# Side-chain edits in a minibinder against an XRE family regulator

A leucine on one helix of the target offers a binder a nonpolar foothold, with glutamine, threonine and charged side chains close by. The target is an XRE family transcriptional regulator from Enterobacteriaceae, possibly a single domain of it, and the binder is a helical miniprotein of 64 residues.

Target sequence: MNKHTLTRISEEAFNELARIKQTTNLPHQTVMQLAIAKEVTESDLLKYPVSKGRKHIRITQDALDTLKGLNNFKIDIARLLSIKIRKLSLEV

Starting binder: GEEEEDDEDDEEAALQAARRLNIRIFRRLLRSAQRALRRRGSPFDERLVRRLERYLRVAERRAQ

Folding the sequences together gives this model.
């Protein structure tokens, strides 16, 4: 179950992800797990509007499957993950 | 792409990094993961909390 794949996030989320990794010195996949654990509410959809530009990042299949199962608002997966990363960045 | 080496799974590197982790930020992140575990109870959340607890133990031991 340790297969990896690519997914996409906004450019803003990509930059915050880099900052989180530099600040915490945590492995990439641990930071991804932390992001996926963040809750996304309806107000977050308003606070973080859809943006152009997408960056590819590596994610484990297990994490991607978990992320898809948490998509309660049935929005684009890239947007959902981007919001989760940006919310995680507030704690770092 | 997909052929890139996945350095993020290097457990040894992650444990070495724990020595320099900002313990206050890390405890905040651990509490957040623990809340998610209490809310959902999934194996994913359990693995995350267990991993973070391991890193914290290493960091605290080396800070002494």
């Amino acid at each position: 179950m340790n297969k990896h794949t690519l997914t996409r996030i906004s450019e803003e989320a990509f930059n915050e992800l880099a900052r989180i990794k530099q600040t915490t010195n945590l492995p990439h996949q641990t930071v991804m797990q932390l992001a996926i654990a963040k809750e996304v509410t309806e107000s977050d959809l308003l606070k973080y509007p859809v943006s152009k530009g997408r960056k590819h990042i590596r994610i484990t299949q297990d994490a991607l499957d978990t992320l898809k199962g948490l998509n309660n608002f049935k929005i684009d997966i890239a947007r959902l993950l981007s919001i989760k990363i940006r919310k995680l960045s507030l704690e770092v | 792409g997909e052929e890139e080496e996945d350095d993020e799974d290097d457990e040894e590197a992650a444990l070495q990094a724990a020595r320099r982790l900002n313990i206050r930020i890390f405890r905040r992140l651990l509490r957040s993961a623990q809340r998610a575990l209490r809310r959902r109870g999934s194996p994913f959340d359990e693995r995350l909390v267990r991993r973070l607890e391991r890193y914290l133990r290493v960091a605290e031991r080396r800070a002494q």

All structures and binding effects described here are computed, not measured. Each round edits the best design so far, and its edits are carried forward only where stated. Target residues are labelled as such; all others belong to the binder.

## Round 1

Aspartate goes in place of Leu21, a loop residue resting on target Thr24, and leucine in place of Ala36, which grazes target Ala37 from helix 2. The variant is predicted to have lower affinity.

Leu36 packs against target Ala37 and Glu39, but Asp21 finds no lasting partner, the binder shifts, and Arg39 stops packing against target Glu39. Trading a nonpolar contact for a charge may outweigh the added packing, although either edit could be responsible.

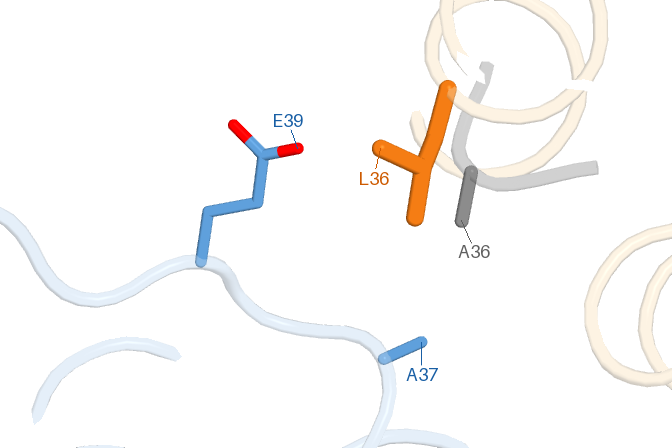
Leucine (orange) in place of Ala36 (gray), with target Ala37 and Glu39 in blue. Each close-up shows one of several predicted models, with close polar atoms joined by dashes; only those that persist from model to model count as bonds in the text.

## Round 2

Asparagine goes in place of Arg20, a helix 1 residue with no stable hold on the target. The variant is expected to bind about as strongly as the best design so far.

Asn20 settles against target Asn25 and the binder moves. This small polar contact apparently brings no net benefit.

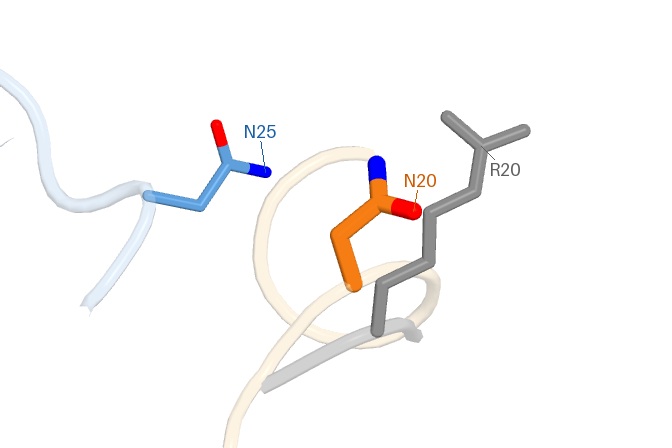
Asparagine in place of Arg20, with target Asn25.

## Round 3

This round puts glutamine in place of Asp6, arginine in place of Ala33 and tryptophan in place of Tyr55. Asp6 lies in a loop without steady target contact, Ala33 in helix 2 brushes target Leu34, and Tyr55 in helix 3 leans on target Leu26. The computed call is that binding is sharply down.

The binder can no longer be placed reliably. A long, charged arginine beside target Leu34 is a plausible cause, as is the bulkier ring at position 55.

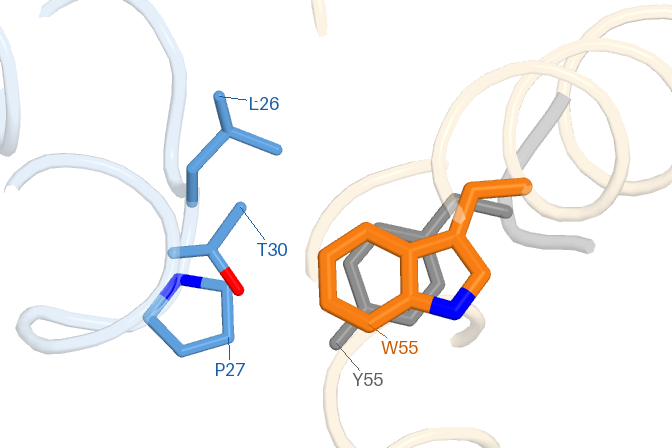
Tryptophan in place of Tyr55, with target Leu26, Pro27 and Thr30.

## Round 4

Lysine goes in place of Arg39, which packs and forms a salt bridge with target Glu39 from helix 2. Histidine goes in place of Phe44, whose ring extends from helix 3 to target Gln33, Ile36, Ala63 and Thr66. The pair is of note because it impairs predicted binding.

Lys39 keeps the salt bridge but not the packing, and His44 loses target Ala63, while Arg40 gains target Ala37. Both replacements are smaller, and histidine is more polar than phenylalanine, so poorer packing is a likely explanation.

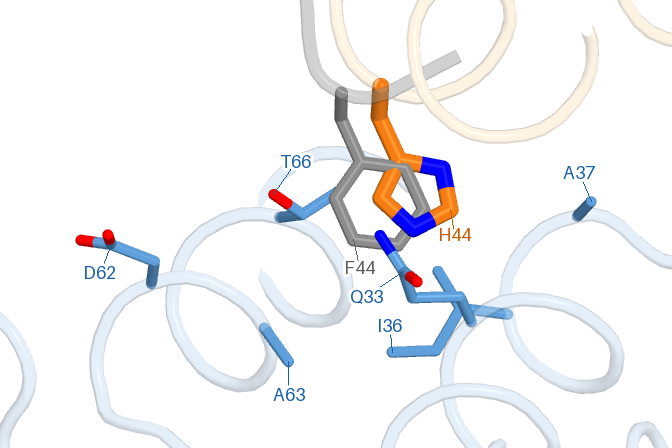
Histidine in place of Phe44, with target Gln33, Ile36, Ala63 and Thr66.

## Round 5

The edits are aspartate in place of Arg28, proline in place of Arg47 and methionine in place of Leu48. Arg28 in helix 2 lies against target Glu91 and hydrogen-bonds to its backbone. In helix 3, Arg47 forms a salt bridge with target Asp62, and Leu48 contacts target Gln33 and Leu34. Introduced into the best design so far, they produce a large loss in modelled binding.

No dependable complex emerges. Proline may disrupt helix 3 and aspartate may repel target Glu91; the effect of methionine cannot be separated.

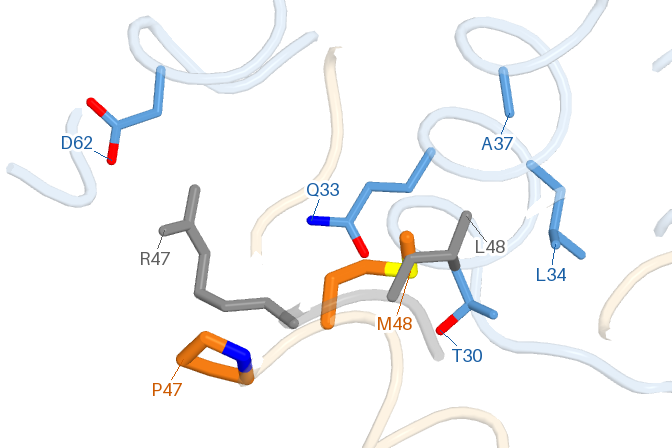
Methionine in place of Leu48 and proline in place of Arg47, with target Gln33, Leu34 and Asp62.

## Round 6

Isoleucine goes in place of Ala17, which meets target Asn25 from helix 1, and glutamine in place of Glu53, a helix 3 residue without a regular target partner. The pair is predicted to enhance affinity, and both edits are carried forward.

Ile17 reaches target Pro27, and Arg20 gains a backbone hydrogen bond with target Asn25. A branched hydrocarbon suits the nonpolar proline ring and may steady helix 1 against this target loop, though removing the charge at position 53 could also contribute.

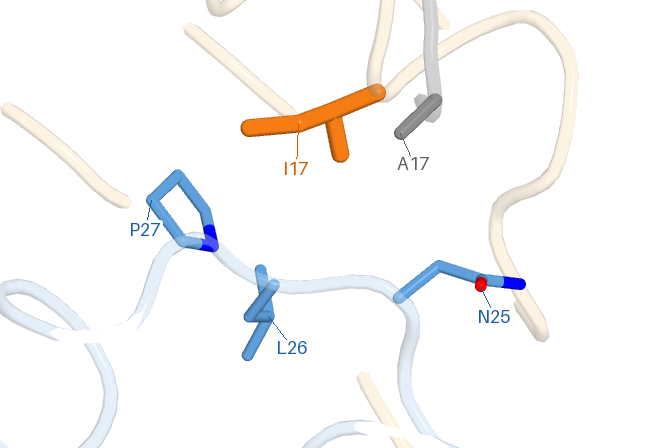
Isoleucine in place of Ala17, with target Asn25, Leu26 and Pro27.

## Round 7

This round puts alanine in place of both Ile17 and Leu21, and leucine in place of Phe44. Ile17 rests on target Pro27, Leu21 skims target Thr24 and Leu26, and Phe44 sits among target Gln33, Ile36 and Thr66. The variant is expected to bind less strongly.

Neither alanine holds a contact, Leu44 only grazes target Gln33, and hydrogen bonds to target Asn25 and Lys38 disappear. Arg35 also approaches the like-charged target Lys38. New packing by Phe26 and Leu52 seems insufficient to offset the smaller side chains.

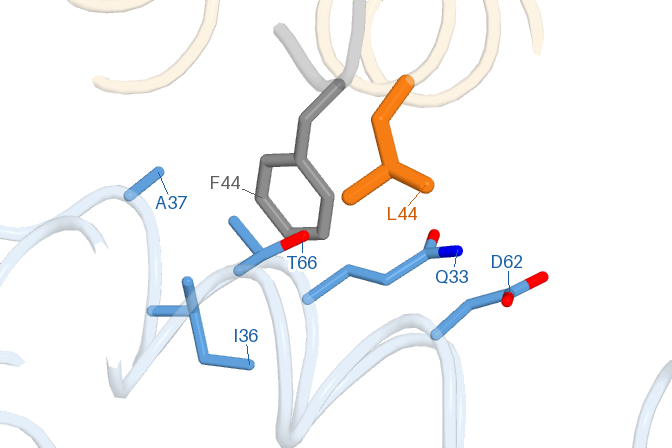
Leucine in place of Phe44, with target Gln33, Ile36 and Thr66.

## Round 8

Threonine goes in place of Leu29, which packs from helix 2 against target Leu34 and Val92, and tyrosine in place of Arg47, the salt-bridge partner of target Asp62. The prediction is that binding is down by a wide margin.

The binder's placement becomes uncertain. Threonine is probably too short and polar for this hydrophobic patch, and tyrosine cannot supply the positive charge.

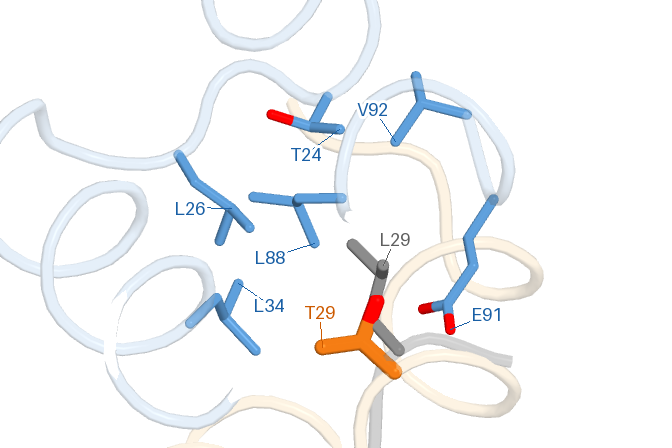
Threonine in place of Leu29, overlaid on the earlier design's pose, with target Leu26, Leu34 and Val92.

## Round 9

The edits are isoleucine in place of Arg20, methionine in place of Ile25 and glycine in place of Arg40. Arg20 contacts target Asn25 through packing and a backbone hydrogen bond, while in helix 2 Ile25 meets target Val92 and Arg40 meets target Leu70. The set merits attention because it severely impairs computed binding.

No binding mode is predicted with confidence. Glycine removes the side chain lying on target Leu70 and may loosen the helix, but the other edits could share the blame.

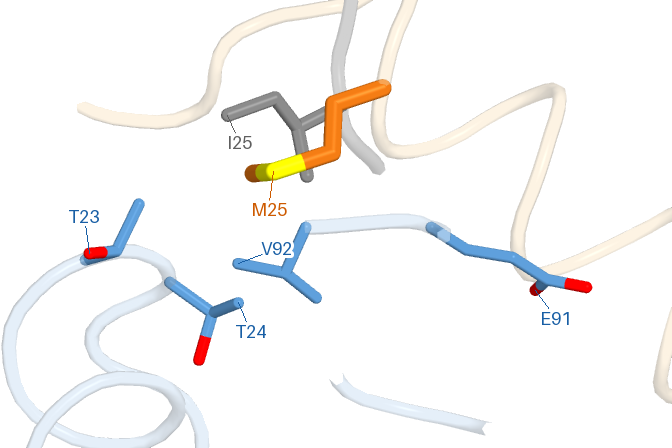
Methionine in place of Ile25, with target Thr23, Thr24, Glu91 and Val92.

## Round 10

This round puts tyrosine in place of Phe26, asparagine in place of Phe44 and leucine in place of Tyr55. Phe26, in helix 2, and Tyr55 both touch target Leu26, and Phe44 touches target Gln33, Ile36 and Thr66. Introduced together, the edits produce a large predicted loss in binding.

Tyr26 turns to target Thr24 and hydrogen-bonds to its backbone, but Asn44 and Leu55 hardly reach the target. Ile17 and Arg20 also let go of target Pro27 and Asn25. Loss of aromatic packing from helix 3 is the likeliest reason.

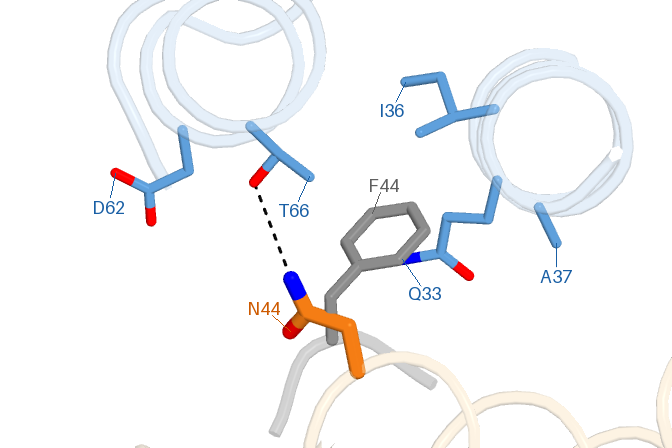
Asparagine in place of Phe44, with target Gln33, Ile36 and Thr66.

## Round 11

Leucine goes in place of Arg62, near the end of helix 3 and without persistent target contact. The edit is classed as affinity-enhancing in the prediction and is carried forward.

Leu62 does not engage the target either, so the contacts do not explain the gain.

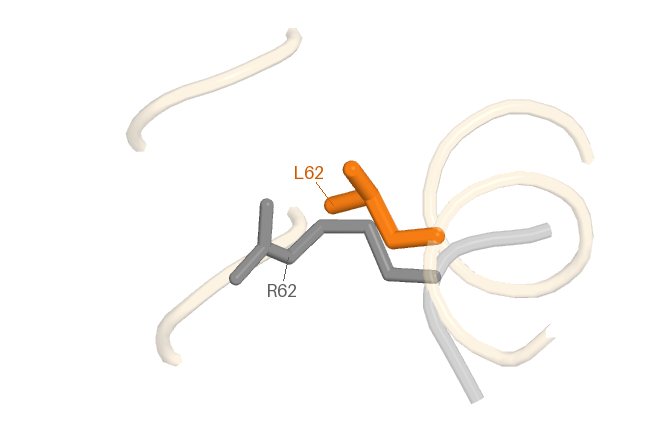
Leucine in place of Arg62, with no target residue near enough to draw.

## Round 12

Glutamate goes in place of Gln16, which has no steady target partner from helix 1, and isoleucine in place of Tyr55, which rests on target Leu26. The variant is expected to bind more weakly.

Neither new residue holds on to the target, and Arg51 no longer packs against target Thr30. Isoleucine probably lacks the reach of the tyrosine ring, although an effect of the added charge is not excluded.

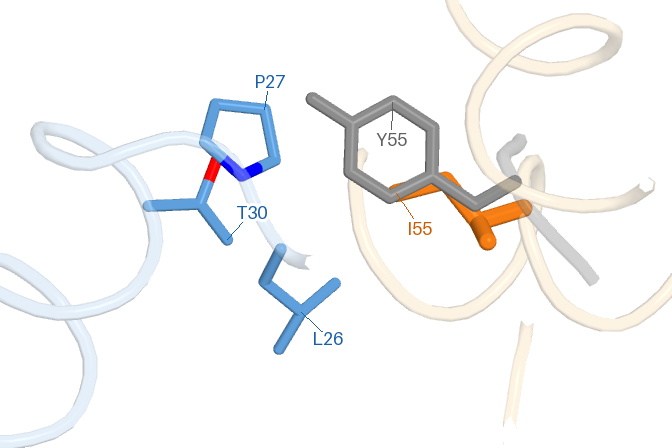
Isoleucine in place of Tyr55, with target Leu26, Pro27 and Thr30.

## Round 13

The sole edit is isoleucine in place of Arg47, which pairs with target Asp62. The computed call is that binding is down.

Ile47 merely brushes target Gln33, and Arg51 loses its packing with target Thr30. This position appears to need a long, positively charged side chain that can reach the aspartate.

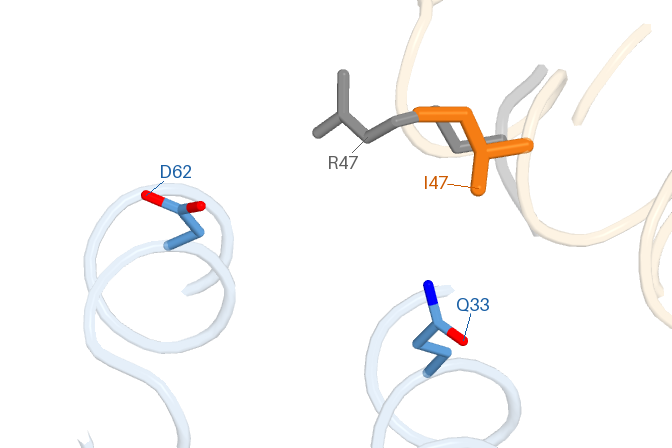
Isoleucine in place of Arg47, with target Gln33 and Asp62.

## Round 14

The edits are valine in place of Ala14, asparagine in place of Arg20 and phenylalanine in place of Ser32. Ala14 in helix 1 makes no lasting target contact, Arg20 engages target Asn25, and Ser32 in helix 2 hydrogen-bonds to target Lys38 and Glu91. The set is of note because it improves predicted binding, and all three edits are carried forward.

Phe32 packs against target Leu34, Ala37 and Lys38. Asn20 preserves the packing and backbone hydrogen bond with target Asn25, and Val14 remains unengaged. Tyr55 gains packing with target Thr30, while Arg28 loses its packing with target Glu91. Covering nonpolar surface with a ring is plausibly worth more than serine's hydrogen bonds, for which water competes, but Phe32 is not tested alone.

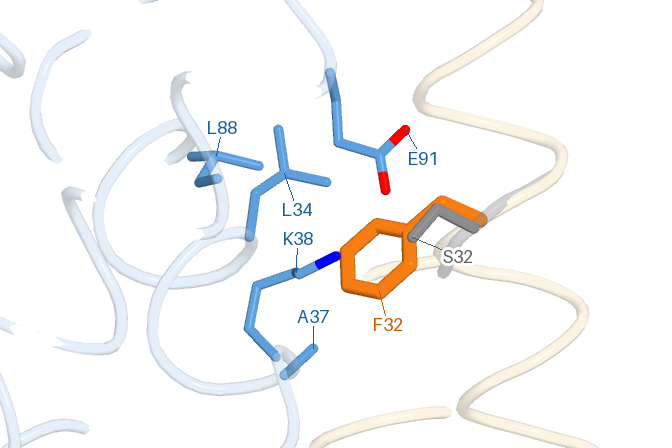
Phenylalanine in place of Ser32, with target Leu34, Ala37, Lys38 and Glu91.

## Round 15

Valine goes in place of Ile17, which lies against target Pro27. Introduced into the best design so far, it produces little net change in modelled binding, and isoleucine stays.

Val17 still reaches target Pro27, which suggests that either branched side chain is large enough.

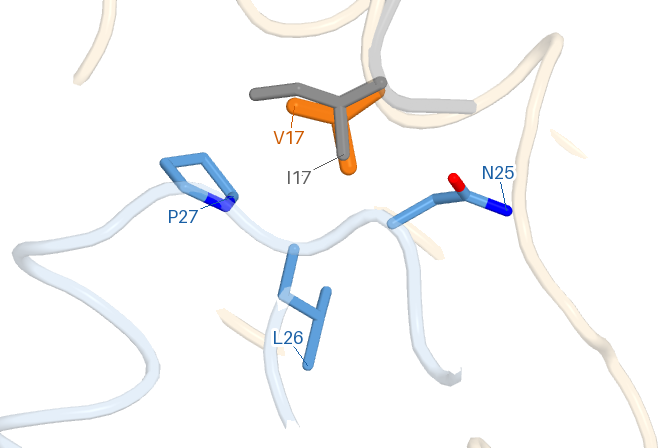
Valine in place of Ile17, with target Asn25, Leu26 and Pro27.

## Round 16

Isoleucine in place of Tyr55 is now tried alone. Here the tyrosine packs against target Leu26, Pro27 and Thr30 and hydrogen-bonds to that threonine. The edit is predicted to lower affinity.

Ile55 retains only a glancing contact with target Leu26, and extra packing by Arg28 and Arg39 does not compensate. Hydrophobicity alone seems a poor substitute for tyrosine's broad ring and hydroxyl, consistent with round 12.

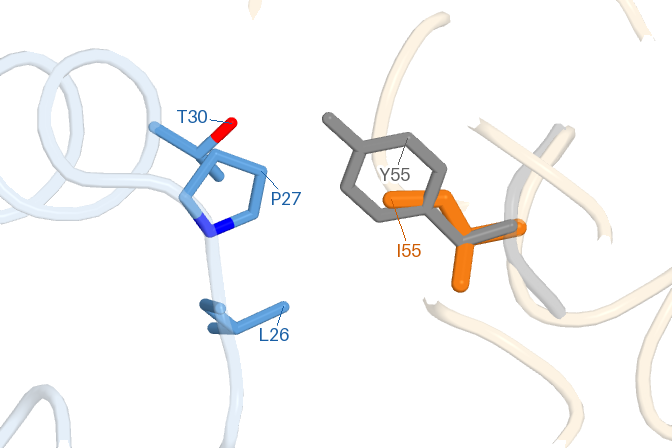
Isoleucine in place of Tyr55, beside target Leu26, Pro27 and Thr30.

## Round 17

Aspartate goes in place of Phe44, which contacts target Gln33, Ile36 and Thr66, and serine in place of Leu48, which contacts target Gln33 and Leu34. The variant is expected to bind far less strongly.

Asp44 keeps only target Gln33, and Ser48 scarcely reaches its former partners. Despite some new packing elsewhere, Leu29 leaves target Leu34 and Asn20 leaves target Asn25. Small polar residues on successive helical turns probably hollow out the nonpolar centre of the interface.

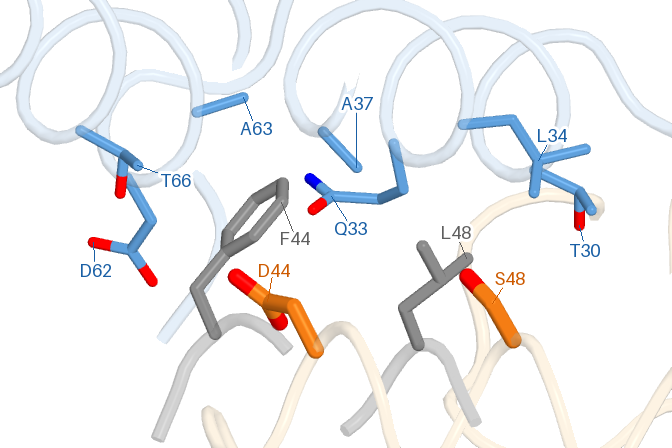
Aspartate in place of Phe44 and serine in place of Leu48, with target Gln33, Leu34 and Thr66.

## Round 18

Valine goes in place of Arg28, which hydrogen-bonds to the backbone of target Glu91, and isoleucine in place of Ala33, which lightly touches target Leu34. The prediction is that binding is steeply down.

Val28 loses the hydrogen bond, Ile33 only skims target Leu34 and Ala37, and Tyr55 separates from target Thr30. The missing bond may matter, or extra bulk at position 33 may disturb how the binder sits.

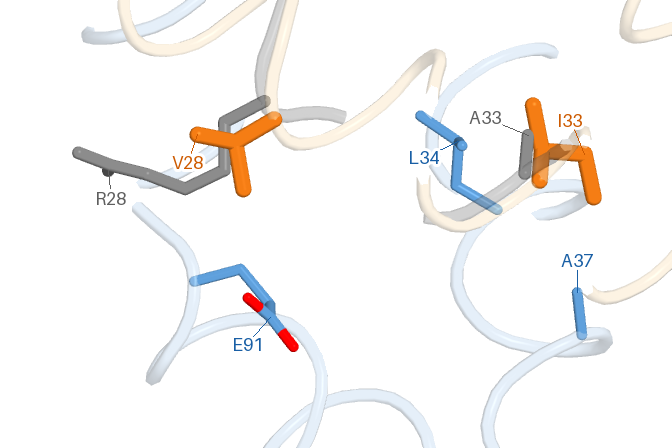
Isoleucine in place of Ala33 and valine in place of Arg28, with target Leu34, Ala37 and Glu91.

## Round 19

Alanine goes in place of Phe26, which rests on target Leu26. The edit merits attention because it leaves predicted binding about the same; it is not carried forward.

Ala26 makes no stable contact, but Leu52 now packs against target Leu26, and Asn22 forms a backbone-to-backbone hydrogen bond with target Thr24. These adjustments may make up for the missing ring.

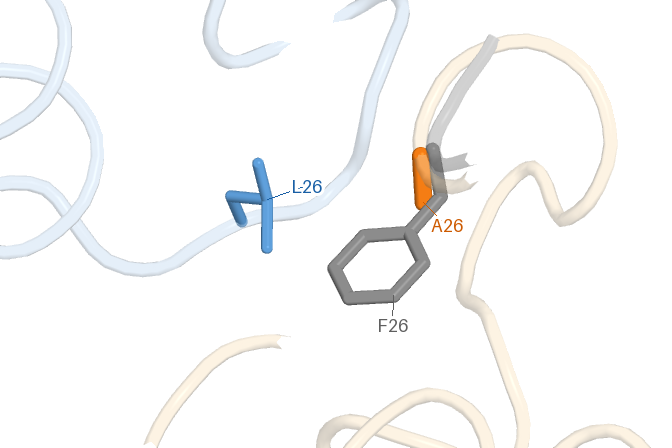
Alanine in place of Phe26, with target Leu26.

## What the target wants from a binder

The best design overall comes from round 14 and is predicted to bind far better than the start. It differs from the start by Val14, Ile17, Asn20, Phe32, Gln53 and Leu62.

Final binder: GEEEEDDEDDEEAVLQIARNLNIRIFRRLLRFAQRALRRRGSPFDERLVRRLQRYLRVAERLAQ

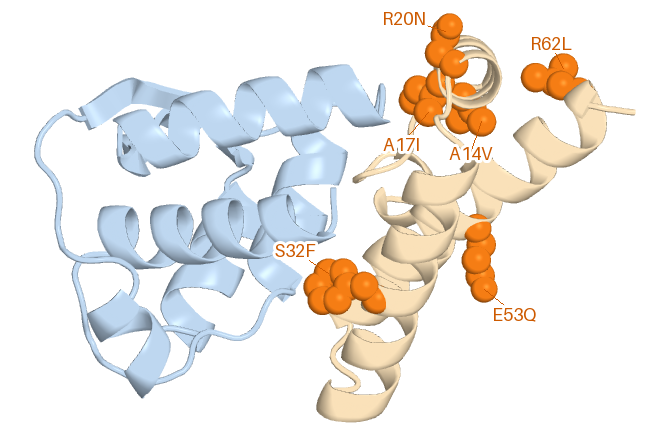
The final complex, with the target pale blue, the binder pale orange and side chains that differ from the start as orange spheres.

The predictions favor large nonpolar side chains around target Leu34, supplied by Leu29, Phe32 and Leu48, with Phe44 alongside on target Gln33, Ile36 and Thr66. Support for these comes from combined edits. Single edits support Tyr55, whose ring and hydroxyl serve target Leu26, Pro27 and Thr30, and Arg47 opposite target Asp62. Isoleucine or valine at position 17 suits target Pro27. Less certainly, the predictions favor keeping Ile25, Arg28 and Arg40 against target Val92, Glu91 and Leu70, respectively.

Position 20 accepts arginine or asparagine, position 26 tolerates alanine, and leucine is favored at position 62 for reasons the contacts do not reveal. The predictions argue against smaller or more polar residues in the nonpolar centre, aliphatic replacements for Tyr55 and loss of the charge at position 47. Bulk at position 33 and proline or glycine in the contacting helices also look best avoided, although each appears only alongside other edits.